The target is a bacterial type II toxin-antitoxin system HicA family toxin.

Target sequence: MKLPRDLSGTEVARRLARHYGYRVTRTRGSHMTVTLTARGEDHQVTVPRHRDVRIGTLNAIIADVAAFLGLPKQAVCDTLFG

Starting nanobody, numbered sequentially along the chain: QVQLVESGGGSVQAGGSLRLSCAASGRTDSINDMAWFRQAPGKERENVAVISWDGGTTYYAESVKGRFTISRDNAKNTVYLQMNSLKPEDTAVYYCAAADWVAPDPYDPNEYKYWGQGTQVTVSS

Folding the sequences together gives this model.
């Protein structure tokens, strides 16, 4: 799975909002919480607010979203970045 | 609550430059996207530029690319629009806007919750 480098956390949050409907519900310092309500459940994901989100952090965000949506990680990656 | 106050508008000859400022006050730590919009008489309000909280992502309307630069000073809670090579068609009321979320469509004025009262920019030929 190839992940973009030098992606800002704001751009990660924007793509989650655009493609899956996640919305920022809390902002605290260098992090924000994006939330999606689906199937009667709320799923919260923490996204950094800084410019260069590290690949490990991005991979963890993708895995978390994929697990909630019941999708393969690669499918989420392709939707966000492909 | 967030209040936005624009300044720096005025009259200038074509080819000239102006710098607009937008000072934010109130609960500014929750602000994410900030933007400039403009509205000419008889026209719909249109996006000019957008900047993310961290300054790492900027968006520009095609009509202003290469001439306008949006920037942000979070220590001062202020967003700027440097407008160079001004043209008569840039004449409009310029509005500062802000959202406490990250807009899926940063060009859409409906994505922005807070608005200033506007500052007039007039470019004469």
């Amino acid at each position: 799975m190839k992940l973009p480098r030098d992606l800002s956390g704001t751009e990660v949050a924007r793509r989650l909002a655009r493609h899956y409907g996640y919305r920022v519900t809390r902002t605290r310092g260098s992090h924000m919480t994006v939330t999606l309500t689906a199937r009667g459940e709320d799923h919260q994901v923490t996204v950094p607010r800084h410019r260069d989100v590290r690949i490990g952090t991005l991979n963890a965000i993708i895995a978390d979203v994929a697990a909630f949506l019941g999708l393969p990680k690669q499918a989420v990656c392709d939707t966000l970045f492909g | 609550q967030v209040q936005l106050v624009e300044s720096g508008g005025g009259s200038v000859q074509a080819g000239g430059s102006l710098r607009l400022s937008c000072a934010a006050s109130g609960r500014t730590d929750s602000i994410n996207d900030m933007a400039w919009f403009r509205q000419a008489p008889g026209k719909e309000r249109e996006n000019v530029a957008v900047i993310s909280w961290d300054g790492g992502t900027t968006y520009y309307a095609e009509s202003v690319k290469g001439r306008f630069t949006i920037s942000r000073d979070n220590a001062k809670n202020t967003v700027y629009l440097q407008m160079n090579s001004l043209k008569p068609e840039d004449t409009a009321v310029y509005y500062c806007a802000a959202a406490d979320w990250v807009a899926p469509d940063p060009y859409d004025p409906n994505e922005y919750k807070y608005w200033g009262q506007g500052t007039q920019v007039t470019v004469s030929s």

All structures and binding changes here come from computer predictions, with nothing measured at the bench.

If p.Thr57Ser is applied to the binder, binding is predicted to go up. In CDR2, Thr57 only grazes the target's Ser8 and Glu11, whereas serine hydrogen-bonds to Glu11. The binder's Asp54 also gains hydrogen bonds to the target's Thr10. Dropping the methyl group while keeping the hydroxyl probably lets the loop settle against this polar patch. This variant becomes the incumbent.

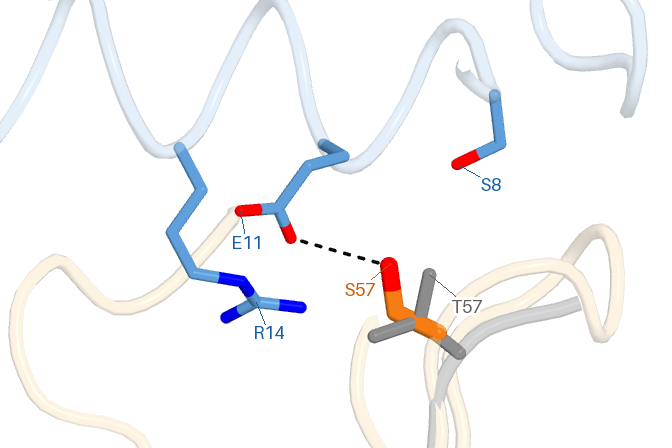
p.Thr57Ser, with the old side chain in gray, the new one in orange and the target's Ser8, Glu11 and Arg14 in blue. In every panel, a dashed line is a polar contact in that particular model; the text follows the consensus of the predictions, so the two can differ.

Basically, p.Tyr59Asp pushes predicted binding downward. Tyr59, in CDR2, hydrogen-bonds to the target's Glu11 and Arg14 and lies against that arginine. With aspartate, the complex cannot be placed reliably. The shorter side chain plausibly lacks the reach, and its negative charge may be unwelcome near Glu11. Tyr59 stays.

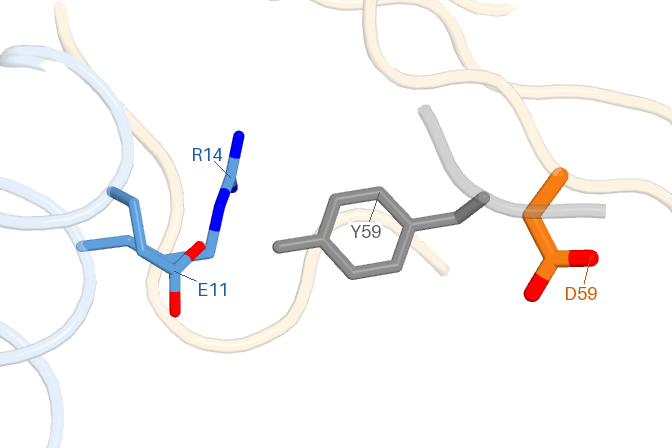
p.Tyr59Asp beside the target's Glu11 and Arg14.

The complex between the target and the p.Asp105Tyr variant is predicted to be tighter than the incumbent's. Asp105 in CDR3 has no lasting contact, but tyrosine rests against the target's Arg18, and aromatic rings generally make good partners for arginine. The binder's CDR2 contacts shift too: Tyr59 loses its hydrogen bonds to the target's Glu11 and Arg14, while Ser57 bonds to Arg14 and presses against Glu11. The binder's Asp54 adds a bond to the target's His50 backbone. The mutation is carried forward.

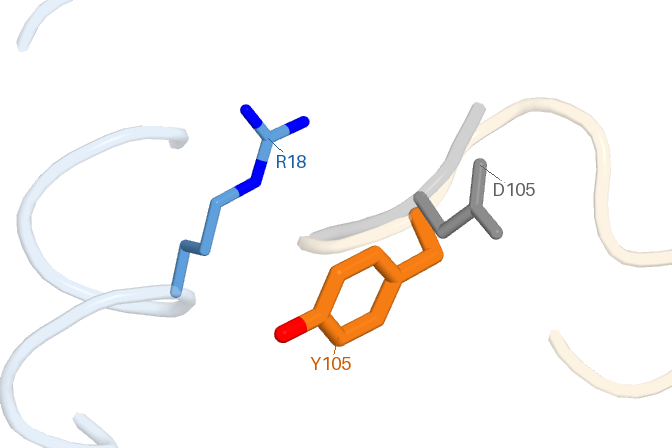
p.Asp105Tyr beside the target's Arg18.

The predicted verdict on p.Trp53Phe is improved binding. Both rings lie against the target's Arg49 from CDR2, so the contacts don't explain the gain. Perhaps the smaller ring fits more comfortably. Phe53 joins Ser57 and Tyr105 in the incumbent.

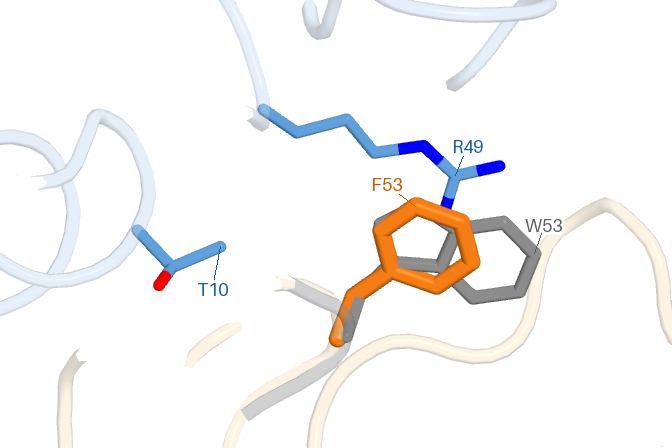
p.Trp53Phe with the target's Thr10 and Arg49.

If p.Asp54Pro is applied, binding is expected to fall sharply. Asp54 is a hub in CDR2. It hydrogen-bonds to the target's Ser8 and Thr10 and to the backbone of Gly9, Thr10 and His50. It also nestles against the target's Arg49 to Arg51, bonding to Arg51 through its own backbone. Proline has no polar side chain and constrains the loop, which may be why no dependable pose emerges. The incumbent stands.

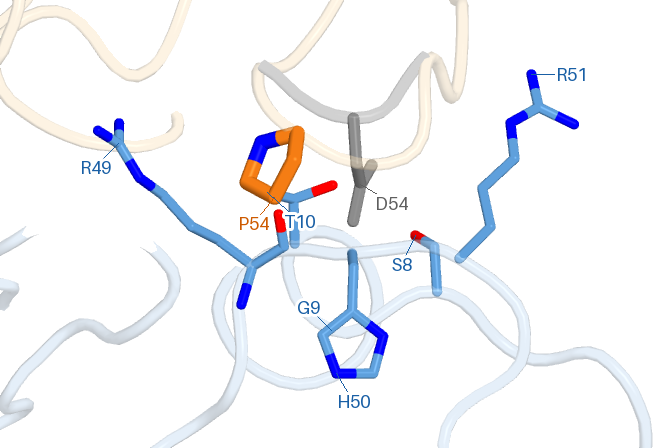
p.Asp54Pro laid onto the earlier pose, with the target's Ser8 to Thr10 and Arg49 to Arg51.

Basically, p.Asp100Val pushes modelled binding steeply downward. Asp100 in CDR3 only brushes the target's Val24 and Thr27, and valine makes no consistent contact. Elsewhere the binder's Val102 gains contact with the target's Thr10, but three of the binder's residues lose hydrogen bonds: Asp29 to the target's Arg49, Asn32 to Thr27 and Ser52 to Thr10. This suggests that Asp100 helps organize the loops, so it is retained.

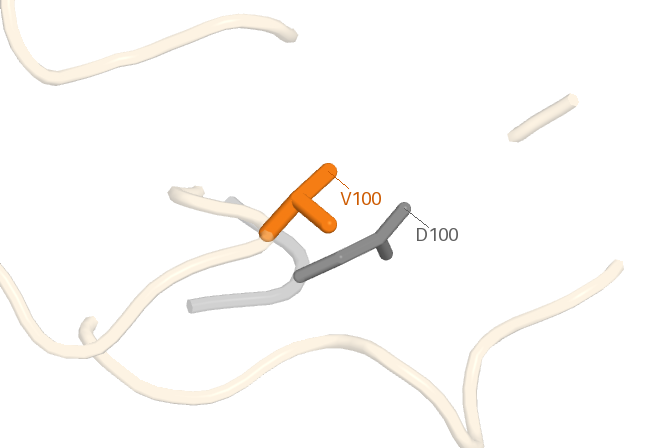
p.Asp100Val, with no target residue near enough to draw.

The p.Val102Ile variant is predicted to bind about as tightly as the incumbent. Val102 in CDR3 sits against the target's Ala13, Arg14 and Val24, and isoleucine extends that to Thr10 and Met32. However, the binder's Trp101 loses its contact with Val24. The patch seems to accept either branched hydrophobic residue, with gain and loss possibly cancelling. Valine stays.

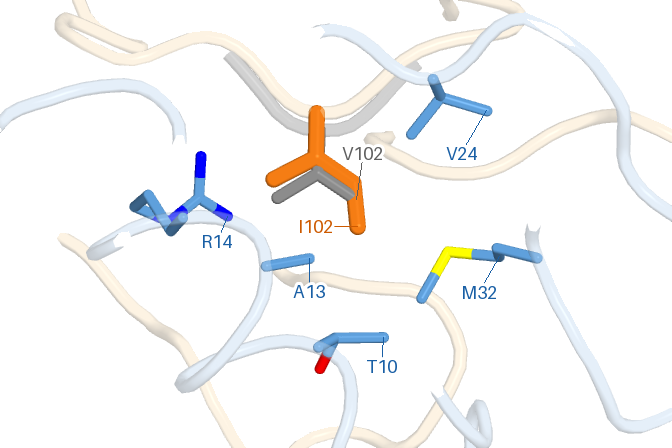
p.Val102Ile among the target's Thr10, Ala13, Arg14, Val24 and Met32.

The computed verdict on p.Pro106Thr is greatly reduced binding. Pro106 in CDR3 leans on the target's Arg14, and the threonine variant has no reliable placement. Proline's ring probably supplies both a nonpolar surface and a rigid loop shape, which threonine would struggle to reproduce. The mutation is dropped.

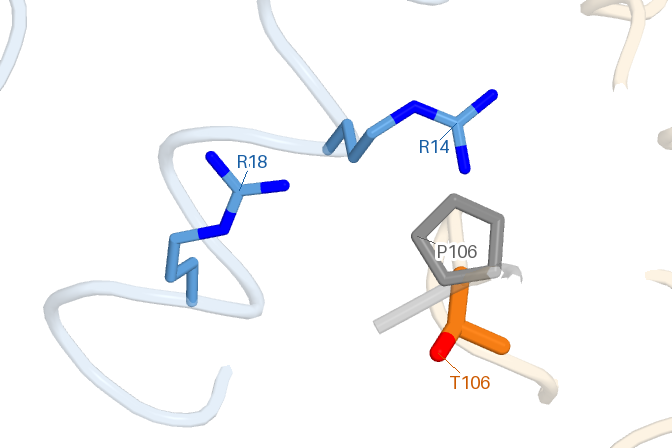
p.Pro106Thr laid onto the earlier pose, with the target's Arg14 and Arg18.

If p.Asp54Tyr is applied, predicted binding drops a long way. The nanobody takes a different pose, in which tyrosine merely skims the target's His19 and the aspartate's network is gone. A bulky ring is probably hard to accommodate in that close, polar site. Asp54 remains.

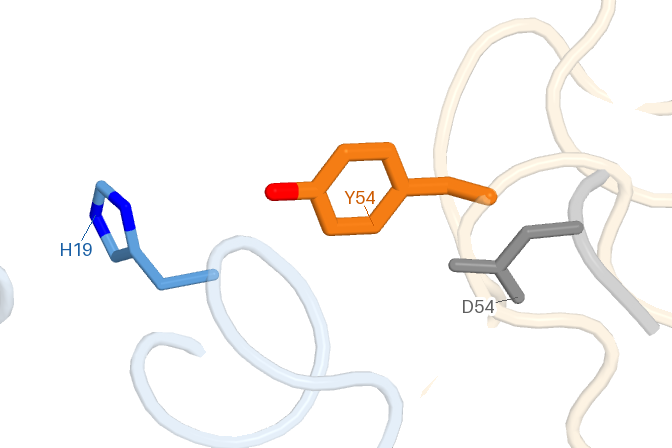
p.Asp54Tyr near the target's His19, with the old binder laid onto the new pose.

Basically, p.Gly55Tyr sends expected binding far downward. Gly55 in CDR2 makes a backbone hydrogen bond to the target's Arg51, which tyrosine hardly reaches. The binder's Asn32, Ser57 and Val102 pick up contacts with the target's Thr10, but the binder loses its bonds from Asp29 to Arg49 and from Asn32 to Thr27 and Arg49. The turn likely needs glycine's small size or backbone freedom, and the incumbent keeps it.

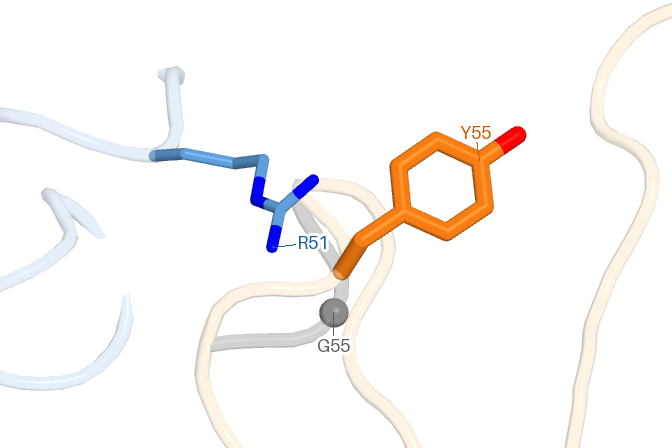
p.Gly55Tyr beside the target's Arg51.

The p.Phe53Leu variant is predicted to bind far less tightly than the incumbent. The CDR2 ring against the target's Arg49 is gone, and no trustworthy pose is found. Since tryptophan and phenylalanine both make that contact, the arginine appears to want a flat aromatic face, beyond simple hydrophobicity. Phe53 stays.

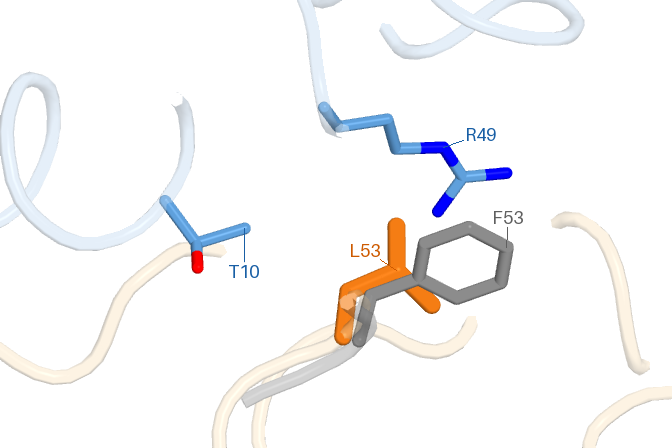
p.Phe53Leu laid onto the earlier pose, with the target's Thr10 and Arg49.

The modelled verdict on p.Pro104Arg is reduced binding. Pro104 in CDR3 fits against the target's Ala17 and Arg18, with a backbone hydrogen bond to Arg18. Arginine still touches both, but trades that bond for one to the Ala17 backbone. Added flexibility and a positive charge beside the target's arginines are plausible costs. The mutation is not kept.

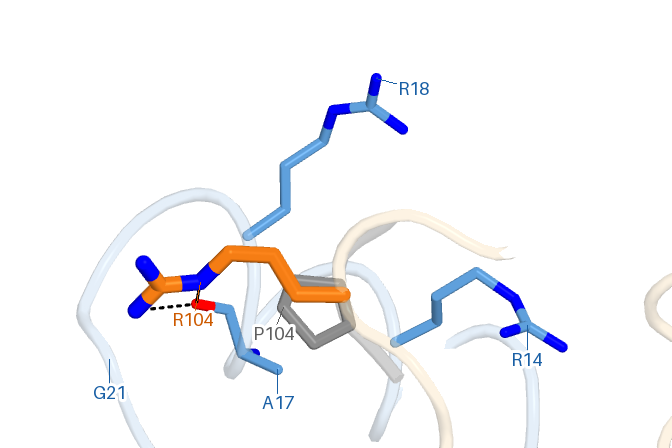
p.Pro104Arg with the target's Arg14, Ala17, Arg18 and Gly21.

If p.Asn32Gln is applied, binding is predicted to go down. Either amide in CDR1 hydrogen-bonds to the target's Thr27 and Arg49, but with glutamine the binder's Trp101 and Val102 both lose contact with the target's Val24. The extra methylene may nudge CDR3 off that hydrophobic spot. Asn32 is retained.

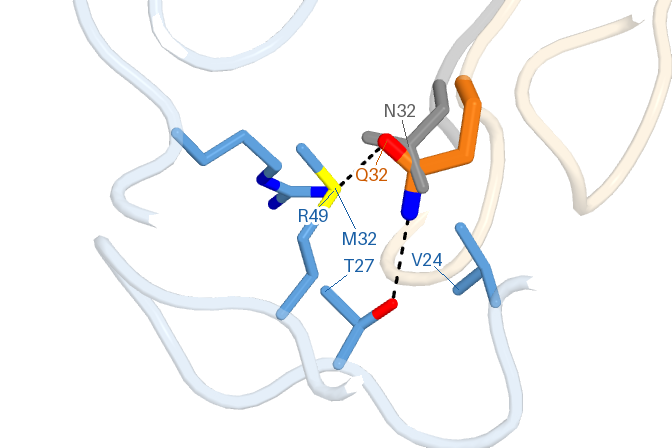
p.Asn32Gln with the target's Val24, Thr27, Met32 and Arg49.

Basically, p.Ser52Gln pushes computed binding sharply downward. Ser52 in CDR2 sits snugly against the target's Thr10 and hydrogen-bonds to it. With glutamine the complex has no well-supported arrangement, presumably because there is too little room for a longer side chain. The incumbent is unchanged.

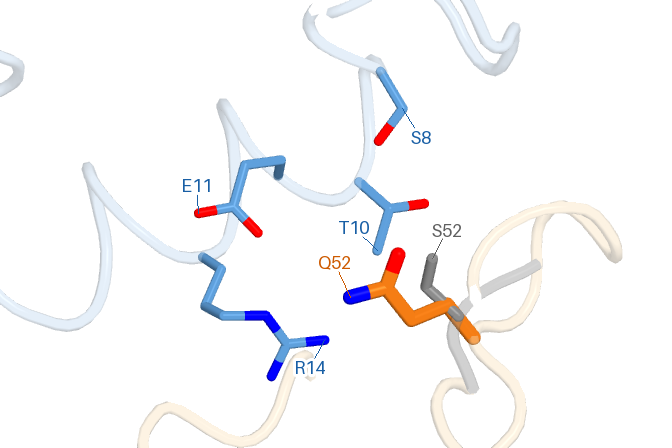
p.Ser52Gln with the target's Ser8, Thr10, Glu11 and Arg14.

The p.Pro106Met variant is expected to bind less tightly than the incumbent. Methionine keeps the CDR3 contact with the target's Arg14, and the binder's Glu111 gains a salt bridge to the target's Arg23. However, the binder's Asp54 loses its backbone bond to the target's Arg51, and Ser57 no longer presses against Glu11. Methionine is less costly than threonine, perhaps because it replaces proline's nonpolar surface, though neither offers its rigidity. Pro106 stays.

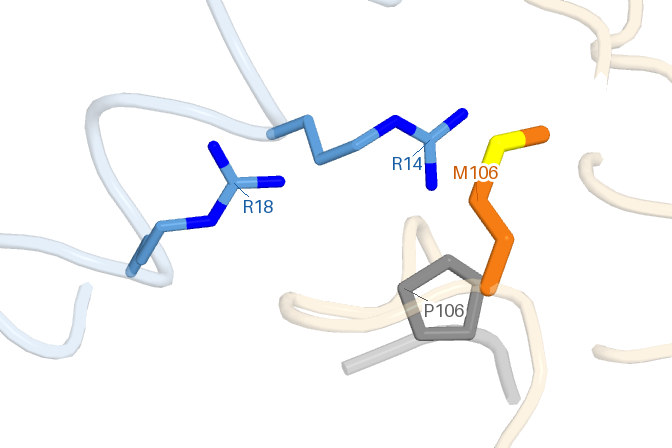
p.Pro106Met with the target's Arg14 and Arg18.

The predicted verdict on p.Asp54Gln is essentially unchanged binding. Yet the pose is different, and glutamine holds no persistent target contact in place of the aspartate's CDR2 network. The contacts don't explain the tie, and it is no evidence that glutamine can do the same job. The mutation is not adopted.

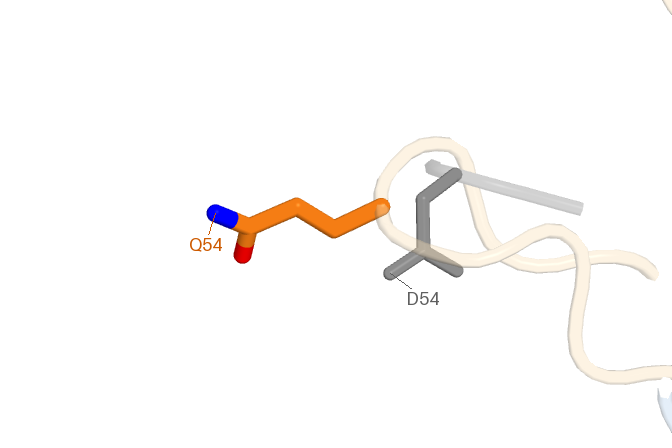
p.Asp54Gln with the old binder laid onto the new pose and no target residue near enough to draw.

The best design overall carries p.Trp53Phe, p.Thr57Ser and p.Asp105Tyr. It is predicted to bind far better than the starting nanobody, with moderate confidence in the modelled interface.

Final sequence: QVQLVESGGGSVQAGGSLRLSCAASGRTDSINDMAWFRQAPGKERENVAVISFDGGSTYYAESVKGRFTISRDNAKNTVYLQMNSLKPEDTAVYYCAAADWVAPYPYDPNEYKYWGQGTQVTVSS

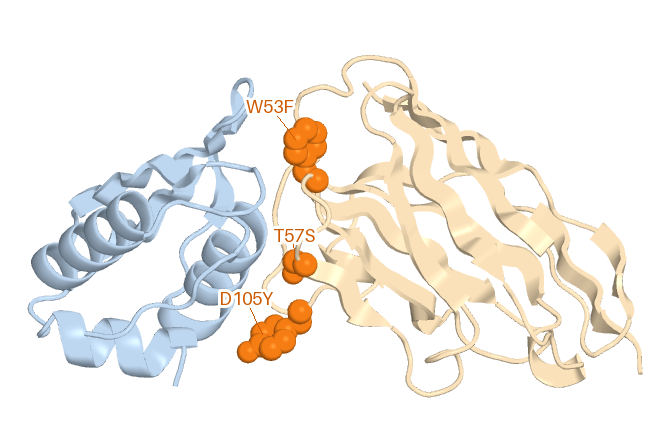
The whole final complex, with the target in pale blue, the binder in pale orange and the changed side chains as orange spheres.

For this target, the predictions favor a binder that meets exposed arginines with rings: Phe53 against the target's Arg49, Tyr105 and Pro104 against Arg18, and Pro106 against Arg14, which also forms a salt bridge with the binder's Asp33. Around the target's Ser8 to Glu11 and His50 to Arg51, they favor a compact CDR2, with serines at 52 and 57, glycine at 55 and, for this pose, aspartate at 54. The target's Val24 patch suits the binder's Trp101 alongside valine or isoleucine at 102, while the binder's Asn32 has a suitable length to link the target's Thr27 and Arg49.

The predictions argue against bulk at binder positions 52, 54 and 55, proline at 54, leucine at 53 and replacing either Pro104 or Pro106. They also favor keeping Tyr59 over aspartate and Asp100 over valine, although neither is a steady contact in the final complex.